Substitutions in a minibinder against an Actinomycetes toxin

A phenylalanine on a strand, surrounded by a mix of nonpolar and charged side chains, marked the site studied on the target, the toxin component of an Actinomycetes toxin-antitoxin system. All structures and outcomes described here were computed, and none was measured in an experiment.

Target sequence, possibly one domain of the protein: MLTKVNKVEVKESAYKHGVSTIDLLHAVNTPIDVFPMDGYRIVIGAGTDGTLLEIGIRNQVIFHAMKARPKYLRRKR

Starting minibinder, 83 residues: PRDFSEKEIDDIVDELVEIMKDDDGFLDALEVAARPAKHMTSKSRVELANKLFKKDPKAAKELLSVIVDIFQDPNLIAVAKAN

Modelled complex:
């Protein structure tokens, strides 16, 4: 089942870790970092309370969201 | 794209099963599957999917729900529908 909010679709799988629709959309719309992958991307952004989230997204379909794991928070240089 | 050997596919399946034991590991597993699948023939993708469904049907269902969208492979879609 897909949830459509502001032209972004959210798959049911994205809610597996309990991140709300409002929080995952905030993170996607205000990205801190983006990691391109093979046919999708991982977005790092903050939820509305400042919690850093990792979001799996392809085109405009969010399929995964959870608290960001340390591997995405490392210094890039 | 090329055909992957049975050993190469078995190694990928075993790695996916191990990663997916951790509920927080979905994106790691997706990377492990999508990267080599990019270089697979449709035949090899189907073999991988079928072996994954046999060994860990829950992990297979979760991963394939995204992978079929990534590759838009009708044979892979058929495997997902059959399971």
């Amino acid at each position: 089942m897909l949830t459509k909010v502001n032209k972004v679709e959210v798959k049911e799988s994205a809610y597996k870790h309990g991140v709300s629709t409002i929080d995952l959309l905030h993170a996607v719309n205000t990205p801190i970092d983006v990691f391109p992958m093979d046919g999708y991307r991982i977005v790092i952004g903050a939820g509305t309370d400042g919690t850093l989230l990792e979001i799996g997204i392809r085109n405009q379909v969010i399929f995964h969201a959870m608290k960001a794991r340390p591997k995405y928070l490392r210094r890039k240089r | 794209p090329r055909d992957f050997s049975e050993k190469e596919i078995d190694d990928i399946v075993d790695e996916l099963v191990e990663i997916m034991k951790d509920d927080d590991g979905f994106l790691d597993a997706l990377e492990v599957a999508a990267r080599p699948a990019k270089h697979m023939t449709s035949k090899s993708r189907v073999e991988l999917a079928n072996k994954l469904f046999k060994k860990d049907p829950k992990a297979a269902k979760e991963l394939l729900s995204v992978i079929v969208d990534i590759f838009q492979d009708p044979n892979l879609i058929a495997v997902a529908k059959a399971n």

That phenylalanine, target Phe63, lay against Phe26 and Leu30 of binder helix 2 and Val66 of helix 4. The binder loop before helix 2 met target Lys16, His17, Met66 and Arg69. Each trial was built on and compared with the current lead, initially the starting design.

Trial 1 combined D28E and A34R in helix 2. Binder Asp28 had formed salt bridges with target Arg69 and Lys71, while Ala34 had grazed target Asp38 and Tyr40. Predicted affinity was much lower. The variant could not be placed reliably, leaving open whether the longer acid or the bulky arginine was responsible.

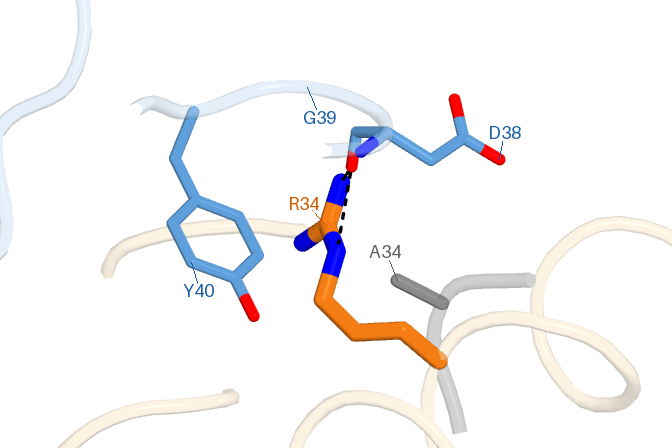
A34R beside target Asp38, Gly39 and Tyr40, with the old side chain gray, the new one orange and target residues blue. Dashes in these pictures mark polar contacts in a single prediction; a bond that most other predictions lack is treated as absent in the text.

Trial 2 introduced P1M, L27W, R35K and V79I. In helix 2, Leu27 had rested against target Ile42, Glu54 and His64, and Arg35 had brushed target Asp38; binder Pro1 and Val79 had no consistent contact. The variant had far lower predicted affinity. No dependable binding mode emerged. Tryptophan may have been too large for the leucine's space, although it was not tested alone.

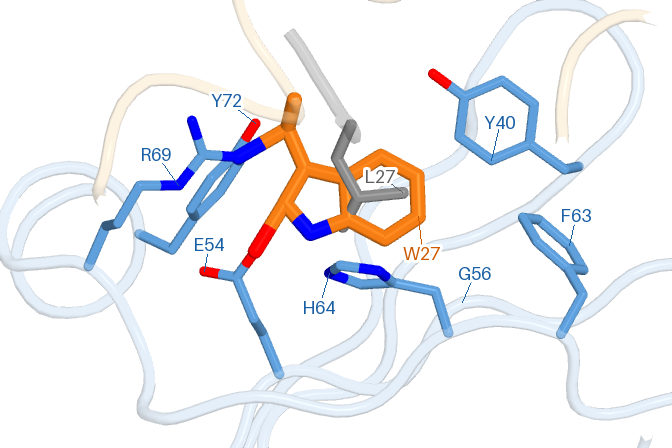
L27W among target residues including Tyr40, Glu54, Phe63 and His64.

In trial 3, the substitutions were G25Q, F26Y, L27Q and D69S. Binder Gly25 had lightly touched target Arg69, Phe26 and Leu27 had covered the strand surface around target His64, and binder Asp69 had engaged target Lys11 and Arg58. Predicted affinity dropped sharply. The complex was too uncertain to interpret, but adding polarity to two nonpolar packing residues was a plausible cost.

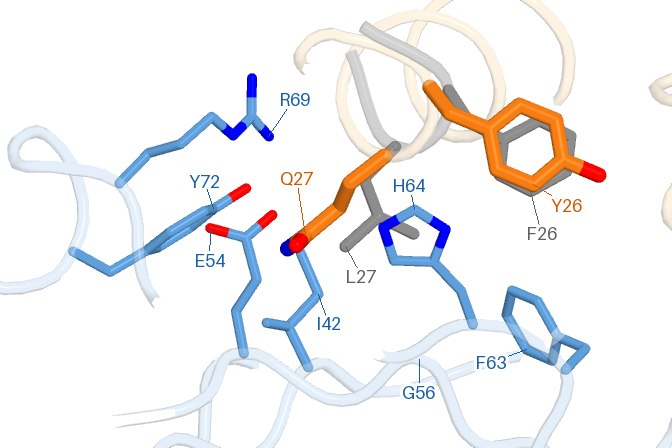
L27Q and F26Y, overlaid on the earlier design's pose, near target Ile42, Glu54, Phe63 and His64.

Trial 4 made D23E, D24Y, L30I and E31Y. In the binder loop, Asp23 had paired with target Lys16, and Asp24 had contacted target His17, Met66 and Arg69. In helix 2, Leu30 had lain against target Tyr40 and Phe63, and Glu31 against target Met37. Much lower predicted affinity resulted. Both new tyrosines made contacts, but Glu23 lost the salt bridge, and binder Ile30 and Phe26 both lost target Phe63. Poorer coverage of that ring probably contributed.

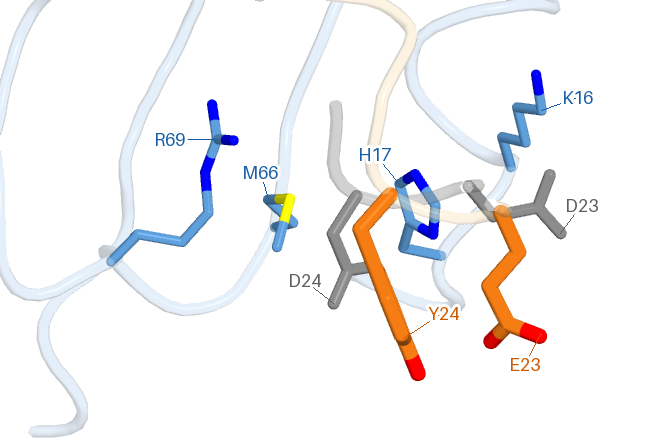
D24Y and D23E with target Lys16, His17, Met66 and Arg69.

Trial 5 replaced two acids with amides through D24Q and E31Q. Among their contacts, binder Asp24 had hydrogen-bonded to target His17, and Glu31 had leaned on target Met37. Predicted affinity was far below that of the current lead. Both contacts disappeared, as did the salt bridge from binder Asp23 to target Lys16. The glutamines kept backbone hydrogen bonds to the target, which apparently did not suffice.

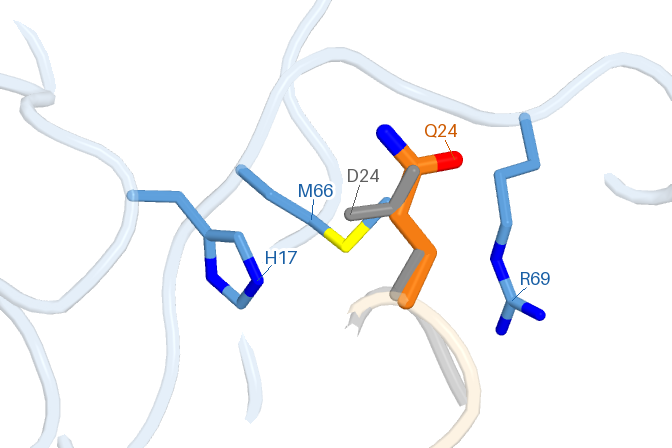
D24Q near target His17, Met66 and Arg69.

Trial 6 paired D24E, at the loop position facing target His17, with K38E in helix 2, where binder Lys38 had formed a salt bridge with target Asp38. The pair lowered predicted affinity greatly. Glu24 kept its charge but lost the histidine hydrogen bond, and binder Glu38 put one acid beside another. Both the altered reach and the repulsion were likely penalties.

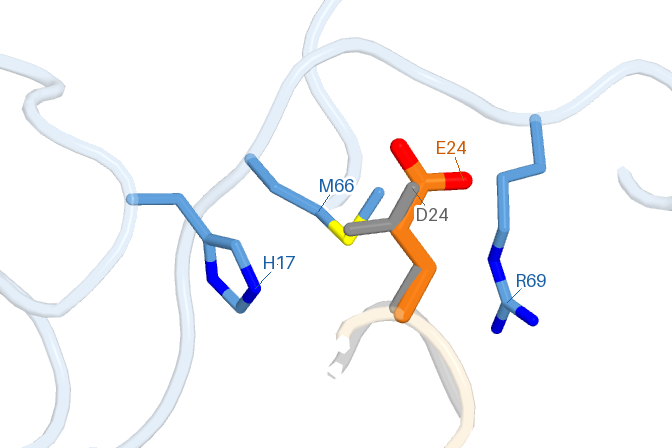
D24E alongside target His17, Met66 and Arg69.

Trial 7 tested D24Y and A34V. Binder Asp24 had hydrogen-bonded to target His17 and Arg69, whereas Ala34 had only skimmed target Asp38 and Tyr40. Predicted affinity was higher, and the variant became the current lead. Tyr24 exchanged those hydrogen bonds for packing against target His17 while staying on Met66, and Val34 settled against target Asp38. The slightly larger valine may have filled a gap, though the two contributions were not separated.

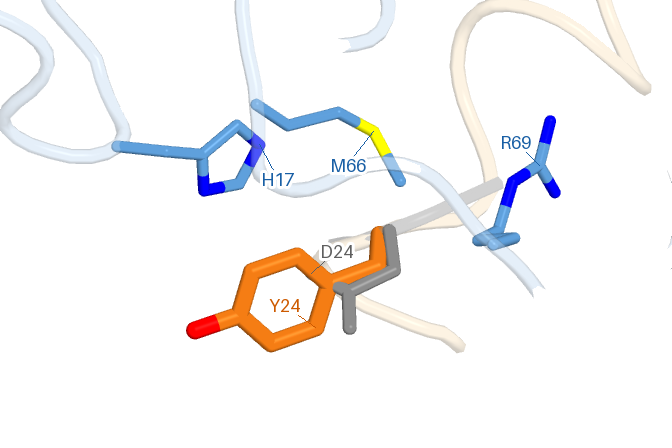
D24Y with target His17, Met66 and Arg69.

Trial 8 added G25A in the loop and D69E in helix 4. In the current lead, Gly25 had no stable contact, while Asp69 formed a salt bridge with target Lys11 and lay against target Arg58. Predicted affinity rose, and both substitutions were carried forward. Ala25 just reached target Arg69, and Glu69 stayed against Arg58 but lost Lys11. These contacts did not explain the gain; alanine may have helped by making the loop less flexible.

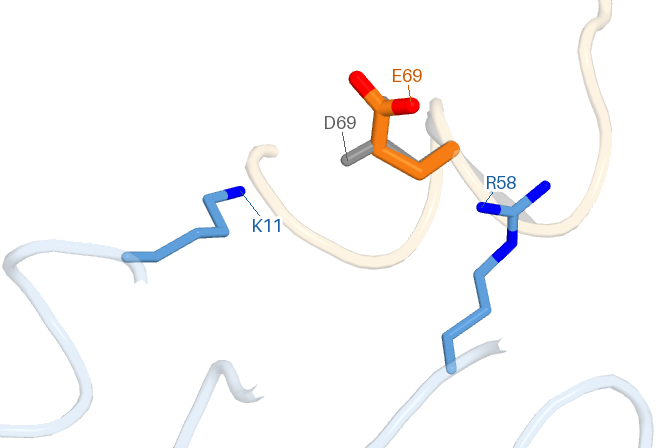
D69E beside target Lys11 and Arg58.

In trial 9, L27Y and L30F placed aromatic rings in helix 2. Leu27 had fitted against target Ile42, Glu54, Gly56, Phe63 and His64, and Leu30 against target Tyr40 and Phe63. The result was a much lower predicted affinity. No trustworthy arrangement of the complex was found. The rings probably crowded a surface that accommodated the smaller leucines.

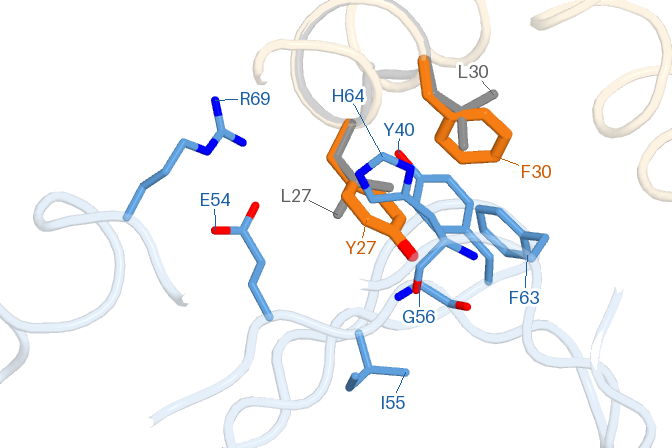
L27Y and L30F, overlaid on the earlier design's pose, near target Tyr40, Glu54, Gly56, Phe63 and His64.

Trial 10 altered helix 4 with E69T and I70T. Binder Glu69 had lain along target Arg58, and Ile70 had covered target Gly39, Tyr40 and Arg58. Predicted affinity fell steeply. The binder's position became uncertain, perhaps because the short, polar threonines supplied neither the glutamate's reach nor the isoleucine's nonpolar surface.

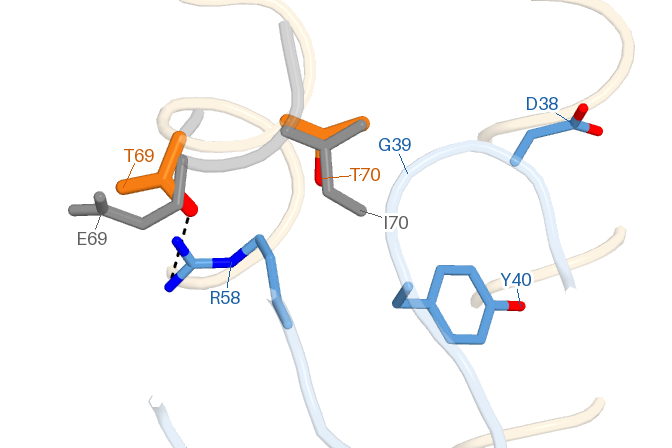
I70T and E69T with target Asp38, Gly39, Tyr40 and Arg58.

Trial 11 brought F26T and R35N into helix 2. Phe26 had pressed against target Phe63 and His64, while Arg35 had made only glancing contact with target Asp38. For this pair, predicted affinity was far lower. Asn35 remained marginal, but Thr26 scarcely reached target Lys16 and His64 and no longer met Phe63. Binder Asp23 also lost its salt bridge. Removal of the ring was the likelier cause, and a new salt bridge from binder Glu69 to target Lys11 did not compensate.

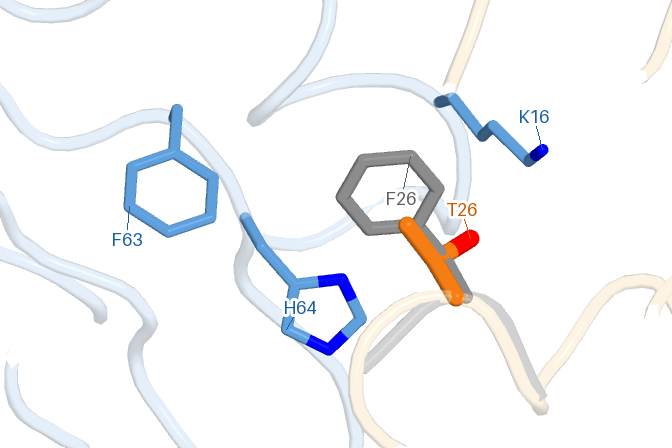
F26T near target Lys16, Phe63 and His64.

Trial 12 combined Y24L with D28E. Binder Tyr24 had rested on target His17 and Met66, and Asp28 had bridged target Arg69 and Lys71. A large decrease in predicted affinity followed. Leu24 kept Met66 and gained a backbone hydrogen bond with target Arg69, but lost His17. Although Glu28 retained both salt bridges, the binder shifted and its Leu27 left target Glu54 and Phe63, suggesting that preserved charge pairs did not ensure a preserved fit.

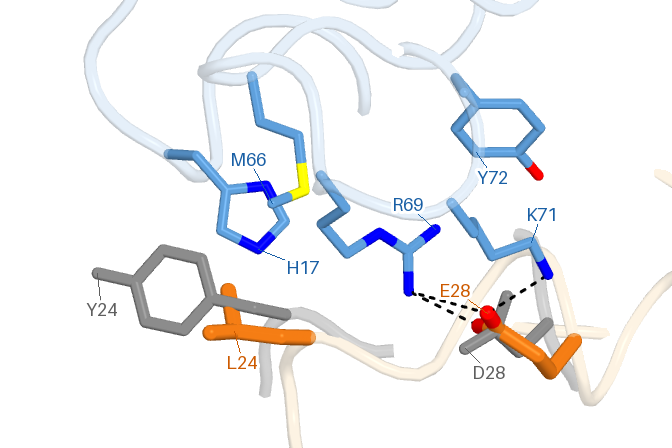
Y24L and D28E with target His17, Met66, Arg69, Lys71 and Tyr72.

Trial 13 made F26S in helix 2 and I70Q in helix 4. Phe26 had contacted target Phe63 and His64, and Ile70 had contacted target Gly39, Tyr40 and Arg58. Predicted affinity was much lower than for the current lead. The complex could not be modelled with confidence, plausibly because both helices had lost nonpolar packing at once.

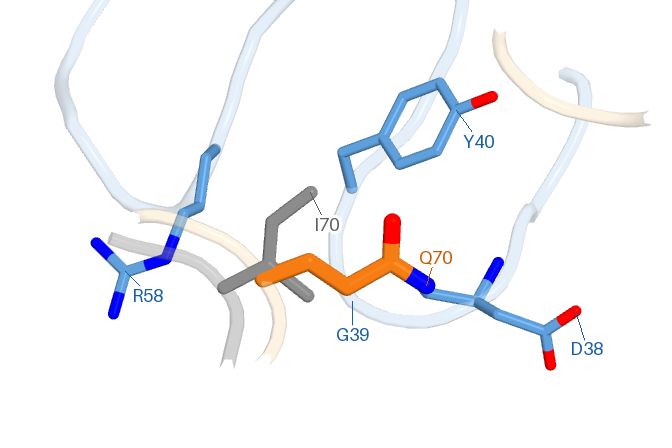
I70Q, overlaid on the earlier design's pose, beside target Asp38, Gly39, Tyr40 and Arg58.

Trial 14 changed helix 2 through F26L, L30Y, R35Y and K38L. Phe26 and Leu30 had shared target Phe63, while binder Arg35 had grazed target Asp38 and binder Lys38 had formed a salt bridge with it. Together they gave a far lower predicted affinity. No reliable contacts could be assigned. Reshaped packing and the removal of positive charge near the target's aspartate were both possible causes.

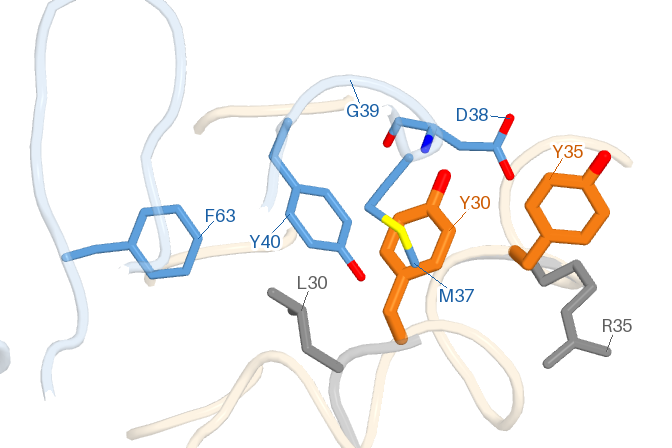
L30Y and R35Y, overlaid on the earlier design's pose, near target Met37, Asp38, Tyr40 and Phe63.

In trial 15, A25D accompanied D28E. Binder Ala25 had lightly touched target Arg69, and Asp28 had paired with both that arginine and target Lys71. Predicted affinity declined markedly. Yet Asp25 gained a salt bridge to the arginine, and Glu28 kept both of its own. Binder Leu27 meanwhile lost target Phe63 and met target Tyr72, so the extra charge pairing may have come at the expense of central packing.

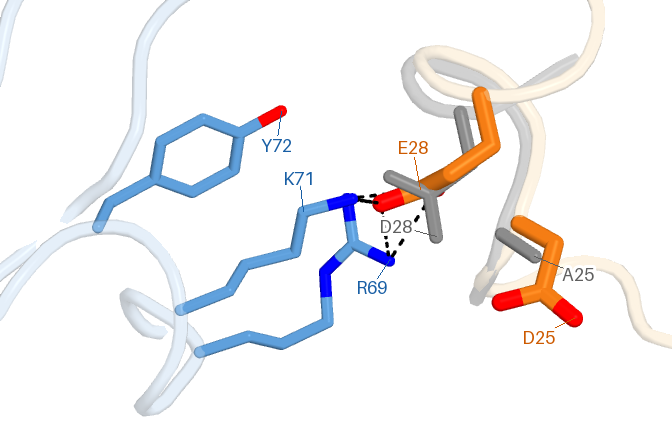
D28E and A25D with target Arg69, Lys71 and Tyr72.

Trial 16 comprised D10N, D23P, Y24D and A78E. Binder Asp23 had formed a salt bridge with target Lys16 and a backbone hydrogen bond with target His17, and Tyr24 had lain against target His17 and Met66. Asp10 in helix 1 and Ala78 in helix 5 had no lasting contact. Predicted affinity was higher, so all four entered the current lead. Pro23 kept the backbone bond without the salt bridge, and Asp24 recovered its hydrogen bonds to target His17 and Arg69. Proline may have stiffened the loop in a suitable shape, but no single substitution could be credited.

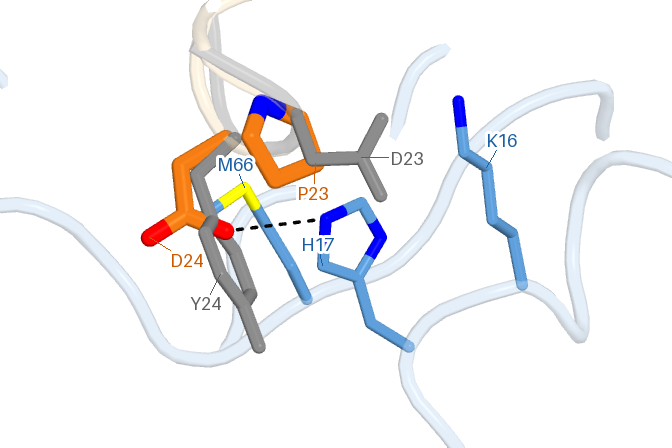
Y24D and D23P near target Lys16, His17 and Met66.

Trial 17 tested I12L and D24Y. Ile12 in helix 1 had made no regular contact, while binder Asp24 had engaged target His17, Met66 and Arg69. Predicted affinity was essentially unchanged, and the current lead was retained. Tyr24 again lay against His17 and Met66, suggesting that ring packing and aspartate hydrogen bonds were comparable here. This also hinted that A34V had mattered in trial 7, although the surrounding loop differed.

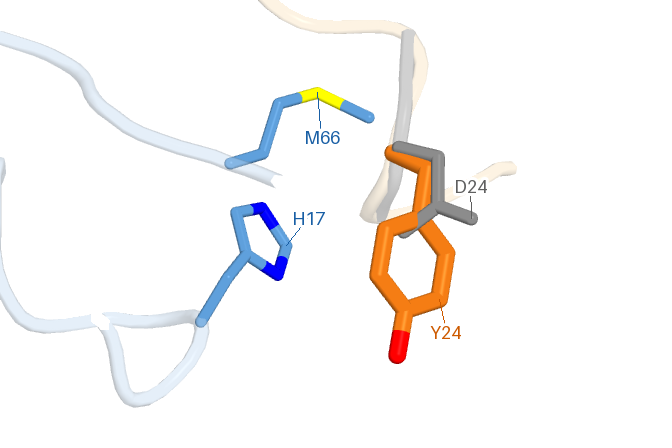
D24Y beside target His17 and Met66.

The best design overall came from trial 16. It carried D10N, D23P, G25A, A34V, D69E and A78E, with position 24 back at its original aspartate. Its predicted affinity was much higher than that of the starting design, and its confidently modelled interface included a salt bridge from binder Glu69 to target Arg58.

Final sequence: PRDFSEKEINDIVDELVEIMKDPDAFLDALEVAVRPAKHMTSKSRVELANKLFKKDPKAAKELLSVIVEIFQDPNLIEVAKAN

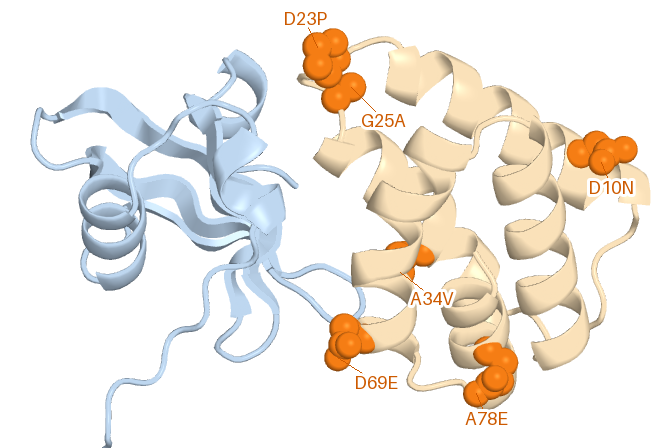
The whole final complex, with the target pale blue, the binder pale orange and side chains that differ from the start as orange spheres.

Although substitutions were never tested singly, the predictions consistently favored a nonpolar center of binder Phe26, Leu27, Leu30 and Ile70, alongside the unvaried Val66, over target Tyr40, Ile42, Phe63 and His64. In the binder loop, they favored aspartate or tyrosine at position 24, both of which reached target His17, with proline at 23 and alanine at 25. Around the center, the preferred binder had aspartate at 28 for target Arg69 and Lys71, valine at 34 and lysine at 38 for target Asp38, and glutamate at 69 for target Arg58.

The predictions disfavored binders with aromatic rings at 27 or 30, smaller or more polar residues at 26 or 70, glutamine at 27, or an acid facing target Asp38. They also went against glutamine, glutamate or leucine at 24, all of which lost target His17, and against every variant with glutamate at 28. On the whole, they favored close packing around target Phe63 over additional salt bridges.